# Antibody recognition of human group IID secretory phospholipase A2

This site on human group IID secretory phospholipase A2 sets exposed aliphatic and aromatic side chains beside lysines and arginines. A binder has to cover the nonpolar surface while compensating any charged or polar groups that it deprives of water.

Target sequence: GILNLNKMVKQVTGKMPILSYWPYGCHCGLGGRGQPKDATDWCCQTHDCCYDHLKTQGCSIYKDYYRYNFSQGNIHCSDKGSWCEQQLCACDKEVAFCLKRNLDTYQKRLRFYWRPHCRGQTPGC

Starting antibody Fv: VH: QVQLQQSGPRLVRPSQTLSLTCAISGDSVSSIFPEWSWIRQSPSRGLEWLGRTIYFLGFFNDYAVSVKSRITVNPDTSRNQFTLQLNSVTPEDTALYYCARMASSERGEIRLYWGQGTLVTVSS VL: QSALTQPASVSGSPGQSITISCTGTSSDIGSDDVVSWYQQHPDKAPKVLLYDVSTRASGVSSRFSGSKSGNTASLTISGLQAEDQADYHCSSEDDDVRLVFGGGTKLTVL

Predicted starting complex, target first:
């Protein structure tokens, strides 16, 4: 669920998602439109696509709880949960490491980016 | 147009709790992503950010280290306001207190919208 | 102690240009282009002049300009006018995206 995602992103990136990521760019947080602004925003667009796929499969993406271990900088998703829990963990793992890989180009000024300025074609999944 | 209207006492005794209210019109305290903040100003310390509350699938509160042990910021969705509580005040807490909203403007600017300010004196 | 360092006062004559500095660290001003400047007249709340280092807020005269080099941001006011006499504050964000302010600068127009 959302608590899993918040915790995992904080563990992997060292940043609180509600402060640094959910208000970011055009695709982070809730939904999105237009061309992603940068690599960090693209991480979020890809994660939105991952979640959209799980929604079509009947998963409760904000409520399903999964288990994982974080050790030595790595995430190990449990194989003991449901299919939805395992896939949700995989979606969240991918965005967490995508955000980490792109910390060097993270821009504080893209926090609270004004969404009506999000223009261009919204990428497909 | 967003407006912030402050209220609360102007005199507080040492060791008591300072409590201020910021009423919001033109927006909601539970709007996703505006930061609802308290900032104070004194001649000796200048402007000092104290803490914030942010709504995203629930309220998140975050406080300056210098006051973290004494401060609480409380959102109130039913009255569309947020409050500052600062415990165990001393005369060093005498200041002009502002509430503020940080978010993008309708023209895409990221800026603080400030309340009118409340001068609070802490003395016997 | 202010997180950002500003001169306590500056002065200038009508028509001149002045510059107010704001020095922080690699964690705030030096990390990216999150720097704002506020003008504050007596008994009023601060009003935003510039954000993102150099972008003027709506309705702000082109006499106000901003720049940044390393860990130091600068506000320049050209063509000084009597109404520019005020306090000026800079701000940035730290690594936890918390607001940090300068100590403020009192501008006197002589």

All structures and outcomes here came from computation, and none from experiment. Numbering is sequential along each chain, and residues without a heavy-chain or light-chain label belong to the target.

At the start, heavy-chain Phe33, Phe56 and Phe60 covered nonpolar surface around Ile18, Trp22 and Phe112. Heavy-chain Glu35 and light-chain Glu93 formed salt bridges with Arg111, and the first light-chain loop gathered around Lys108. Each candidate was made from, and compared with, the best design so far.

1. Mutating heavy-chain phenylalanine 60 to tyrosine and light-chain valine 97 to asparagine was predicted to diminish binding. The phenylalanine had covered Met16, Ile18 and Leu19, and the valine had rested against Arg111. Added polarity may have suited these contacts poorly, but the candidate could not be placed reliably.

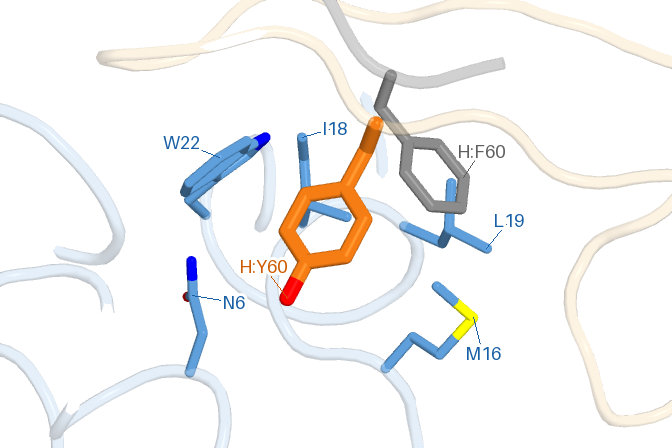
Heavy-chain phenylalanine 60 (gray) to tyrosine (orange), with target Met16, Ile18, Leu19 and Trp22 (blue). Each close-up shows one of several predicted models, with close polar atoms joined by dashes; the text goes by what most predictions agree on, which may be fewer bonds.

2. Changing heavy-chain phenylalanine 33 to valine, phenylalanine 60 to methionine, glycine 108 to methionine and isoleucine 110 to tyrosine ranked far worse. No dependable complex emerged. Only the phenylalanines had held steady contacts, so losing their rings was a plausible but unisolated cause.

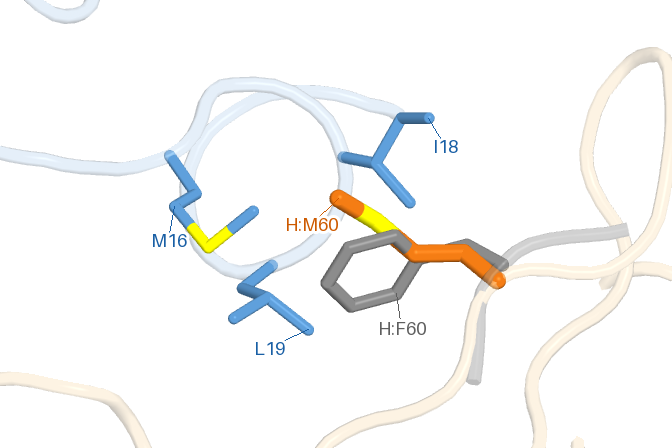
Heavy-chain phenylalanine 60 to methionine, with target Met16, Ile18 and Leu19.

3. With light-chain aspartate 33 to glutamate, the modelled interface improved. Neither acid touched the target consistently, and heavy-chain Phe60 lost contact with Met16, so the contacts did not explain the gain. The mutation was kept.

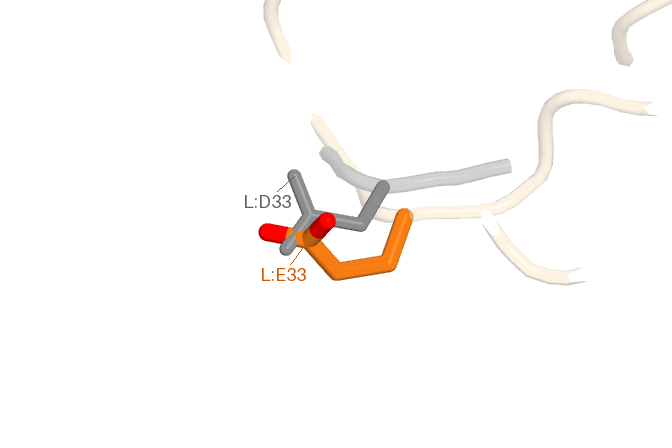
Light-chain aspartate 33 to glutamate, superimposed, with no target residue near enough to draw.

4. Heavy-chain phenylalanine 56 to leucine, phenylalanine 60 to serine and serine 105 to tryptophan, with light-chain serine 31 to tyrosine, were predicted to impair binding severely. They replaced rings lying against Trp22 and Ile18, as well as the light-chain serine hydrogen-bonded to Lys108. The new geometry was uncertain, and no mutation could be blamed alone.

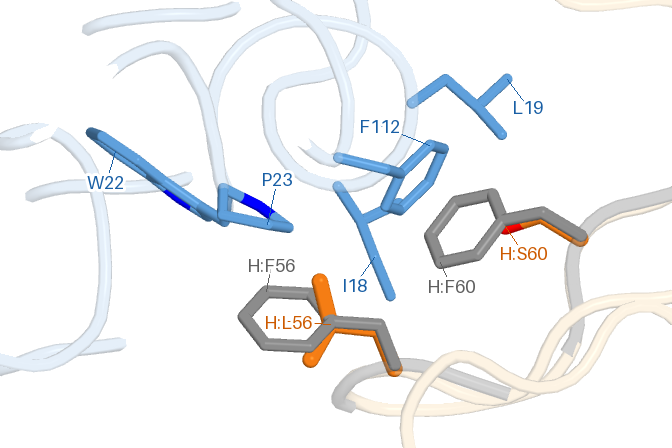
Heavy-chain phenylalanine 56 to leucine and phenylalanine 60 to serine, superimposed, with target Ile18, Leu19 and Trp22.

5. Heavy-chain phenylalanine 56 to valine ranked far worse. The ring had spanned Trp22, Gly29 and Leu30, whereas the mutant found no convincing placement. A short, beta-branched side chain apparently fitted this version of the loop badly, despite being nonpolar.

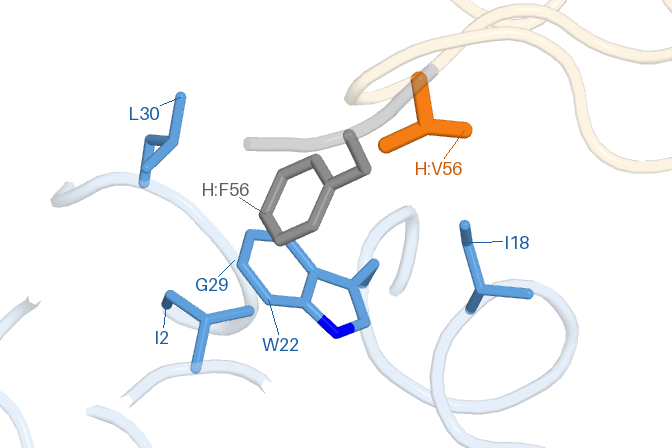
Heavy-chain phenylalanine 56 to valine, with target Trp22, Gly29 and Leu30.

6. Heavy-chain isoleucine 32 to serine, alanine 103 to glycine, serine 105 to asparagine and isoleucine 110 to arginine were predicted to boost binding greatly. The arginine lay against Arg109 and Phe112, where isoleucine had made no lasting contact, while the other new residues at most grazed the target. The antibody also shifted, and heavy-chain Glu35 regained the Arg111 salt bridge and Phe112 contact seen at the start. Better overall seating may therefore have contributed, and all four mutations were carried forward.

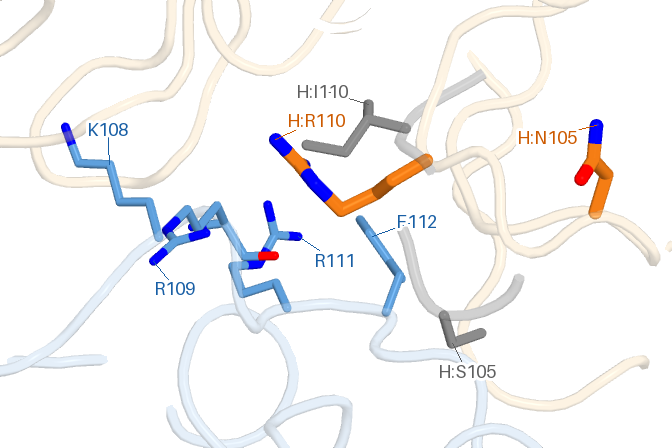
Heavy-chain isoleucine 110 to arginine and serine 105 to asparagine, superimposed, with target Arg109, Arg111 and Phe112.

7. Heavy-chain methionine 102 to leucine and glutamate 106 to leucine, with light-chain aspartate 28 to tryptophan and aspartate 95 to glutamine, left the ranking essentially unchanged. As the antibody shifted, heavy-chain residue 102 left Phe112, and light-chain residue 95 lost its backbone hydrogen bond to Lys15. A new salt bridge from light-chain Glu33 to Lys108 perhaps offset the one lost between heavy-chain Glu35 and Arg111. The candidate was set aside.

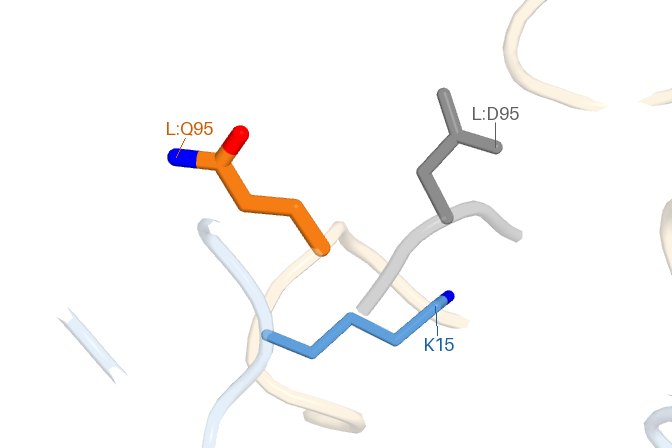
Light-chain aspartate 95 to glutamine, with target Lys15.

8. On mutating heavy-chain phenylalanine 33 to arginine and methionine 102 to leucine, the modelled interface improved. The ring had simply lain against Trp22, Pro23 and Phe112. Arginine kept the Pro23 contact and hydrogen-bonded to the backbone of Pro23, Gly25 and Tyr113, while leucine touched Phe112 as methionine had. Guanidinium groups suit backbone carbonyls, which probably outweighed repulsion from nearby Arg115. Both mutations were retained.

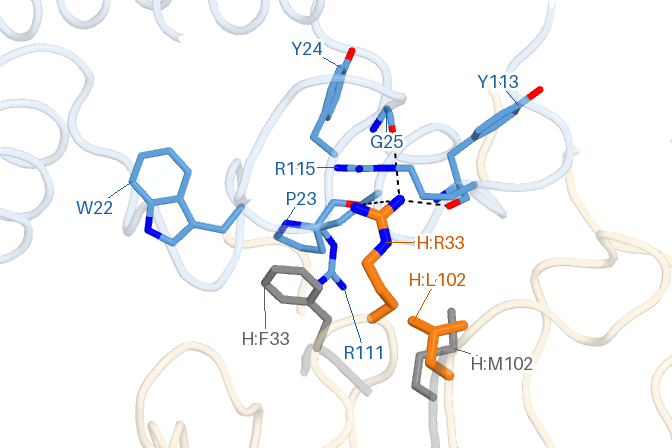
Heavy-chain phenylalanine 33 to arginine and methionine 102 to leucine, with target Pro23, Gly25, Tyr113 and Arg115.

9. Heavy-chain arginine 33 to tyrosine was predicted to diminish binding. Tyrosine still met Pro23 and Arg115 but made none of the backbone hydrogen bonds. This suggested that the bonds were worth more than relief from the neighbouring positive charge.

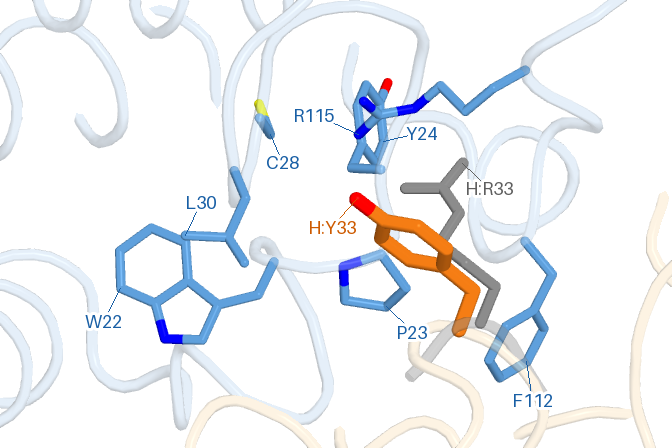
Heavy-chain arginine 33 to tyrosine, with target Pro23, Phe112 and Arg115.

10. Heavy-chain phenylalanine 56 to aspartate ranked about level and was not kept. Aspartate stayed against Ile18 and Trp22 but lost Gly29 and Leu30, while heavy-chain Arg33 gained a possibly compensating hydrogen bond to the Cys28 backbone. The ring thus seemed dispensable here, and the contrast with valine could reflect either side-chain shape or the intervening mutations.

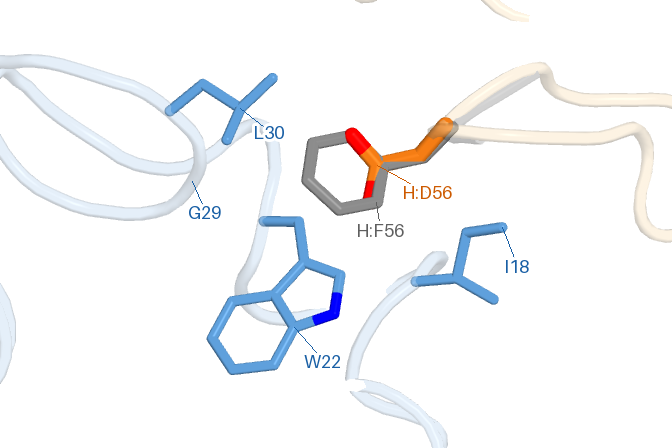
Heavy-chain phenylalanine 56 to aspartate, with target Ile18, Trp22, Gly29 and Leu30.

11. With heavy-chain serine 104 to leucine, the modelled interface deteriorated sharply. Serine had hydrogen-bonded to the Phe112 backbone beside Trp114. Leucine touched both residues but lost that bond, and heavy-chain Arg33 lost its bond to Gly25. A small hydroxyl-bearing residue apparently served better than nonpolar bulk.

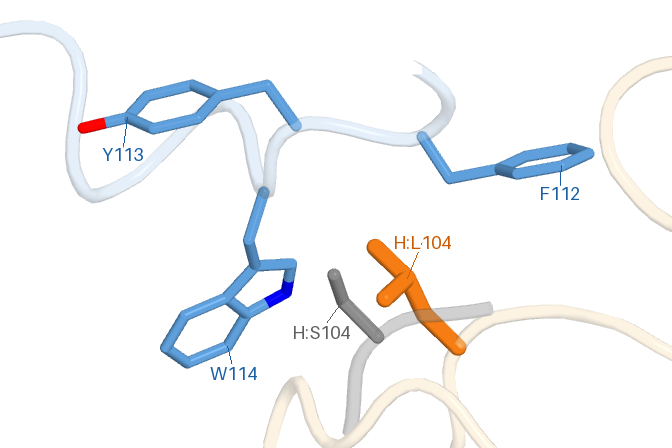
Heavy-chain serine 104 to leucine, with target Phe112, Tyr113 and Trp114.

12. Heavy-chain isoleucine 54 to valine made little difference to predicted binding and was not adopted. The shorter side chain traded Ile18 and Phe112 for Leu19, seemingly an even exchange of nonpolar partners.

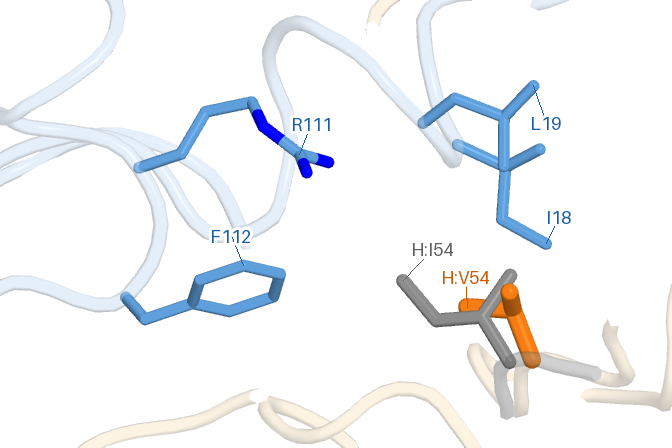
Heavy-chain isoleucine 54 to valine, with target Ile18, Leu19 and Phe112.

13. Heavy-chain glutamate 35 to phenylalanine, phenylalanine 60 to tryptophan and arginine 107 to isoleucine, with light-chain valine 97 to tyrosine, ranked far worse. The tyrosine reached Ser20 and Tyr106 and hydrogen-bonded to Lys15. However, Arg111 lost its salt bridge to the glutamate and its backbone hydrogen bond with the valine, and the tryptophan missed Met16 and Leu19. Larger rings apparently could not repay these losses, although no mutation was isolated.

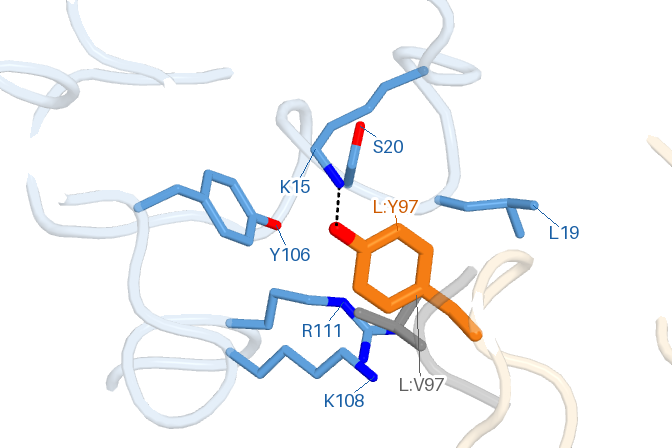
Light-chain valine 97 to tyrosine, with target Lys15, Ser20, Tyr106 and Arg111.

14. Heavy-chain arginine 33 to phenylalanine, with light-chain aspartate 32 to tyrosine, was predicted to impair binding greatly. Both rings touched the target, but the arginine's backbone hydrogen bonds and the aspartate's salt bridge to Lys108 were gone. Either loss could have contributed.

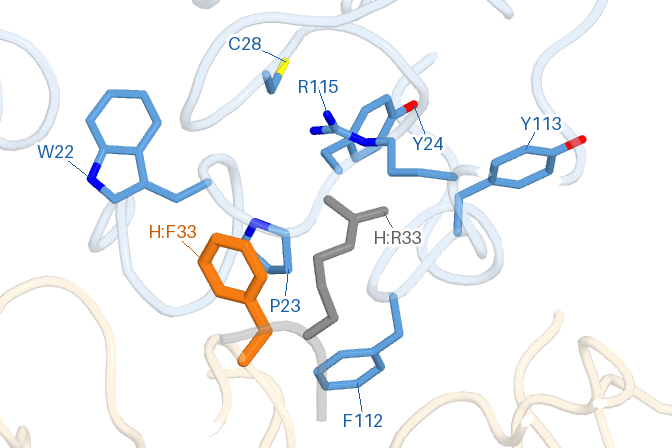
Heavy-chain arginine 33 to phenylalanine, with target Trp22, Pro23 and Phe112.

15. After heavy-chain arginine 33 to glutamate, phenylalanine 56 to methionine and arginine 110 to aspartate, with light-chain valine 97 to tryptophan, the modelled interface deteriorated severely. No trustworthy arrangement remained. Both arginines had hydrogen-bonded to target backbone, heavy-chain Arg110 at Lys108 and Arg111. Carboxylates cannot donate such bonds, which may partly explain the result even on a basic surface.

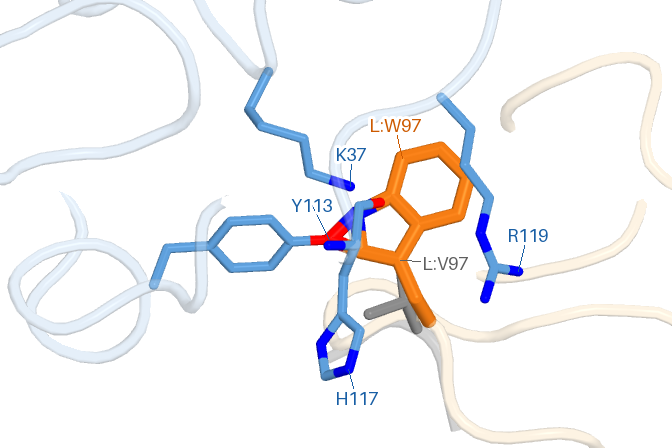
Light-chain valine 97 to tryptophan, superimposed, with target Lys37, Tyr113, His117 and Arg119.

16. Heavy-chain leucine 57 to methionine ranked much the same and was not retained. Leucine had only brushed Ile2, whereas methionine settled against Ile2 and Tyr62, and light-chain Glu33 gained a salt bridge to Arg109. Why these additions brought no benefit was unclear.

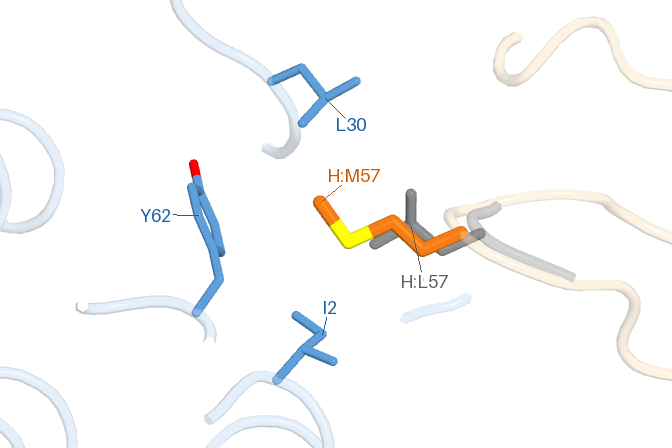
Heavy-chain leucine 57 to methionine, with target Ile2, Leu30 and Tyr62.

Candidate 8 was the best design overall, ranking far better than the start, with a confidently modelled interface. It carried light-chain Glu33 and heavy-chain Ser32, Arg33, Leu102, Gly103, Asn105 and Arg110.

Final sequence: VH: QVQLQQSGPRLVRPSQTLSLTCAISGDSVSSSRPEWSWIRQSPSRGLEWLGRTIYFLGFFNDYAVSVKSRITVNPDTSRNQFTLQLNSVTPEDTALYYCARLGSNERGERRLYWGQGTLVTVSS VL: QSALTQPASVSGSPGQSITISCTGTSSDIGSDEVVSWYQQHPDKAPKVLLYDVSTRASGVSSRFSGSKSGNTASLTISGLQAEDQADYHCSSEDDDVRLVFGGGTKLTVL

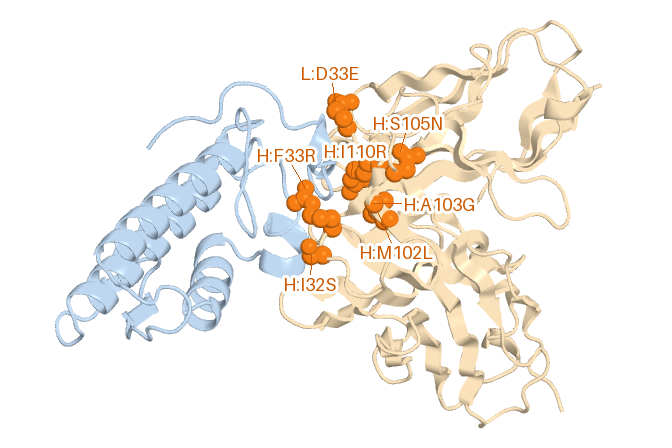
The final complex, with the target pale blue, the antibody pale orange and the mutated side chains as orange spheres.

The predictions favored side chains able to hydrogen-bond to the target's backbone: arginine at heavy-chain 33, serine at heavy-chain 104 and, on evidence from combined mutations only, arginine at heavy-chain 110. The preferred design also placed acids where they formed salt bridges, at heavy-chain 35 and light-chain 93 for Arg111 and at light-chain 32 for Lys108. Heavy-chain Phe60 covered Met16, Ile18 and Leu19, and compact light-chain Val97 met Leu19, Lys108 and Arg111. Every candidate replacing either ranked worse, though each also carried other mutations.

Heavy-chain positions 54 and 57 tolerated conservative changes, and heavy-chain 56 accepted aspartate in one setting but not valine in another. The predictions argued against trading hydrogen bonds or salt bridges for nonpolar bulk, and against choosing acids merely because the target surface is positive.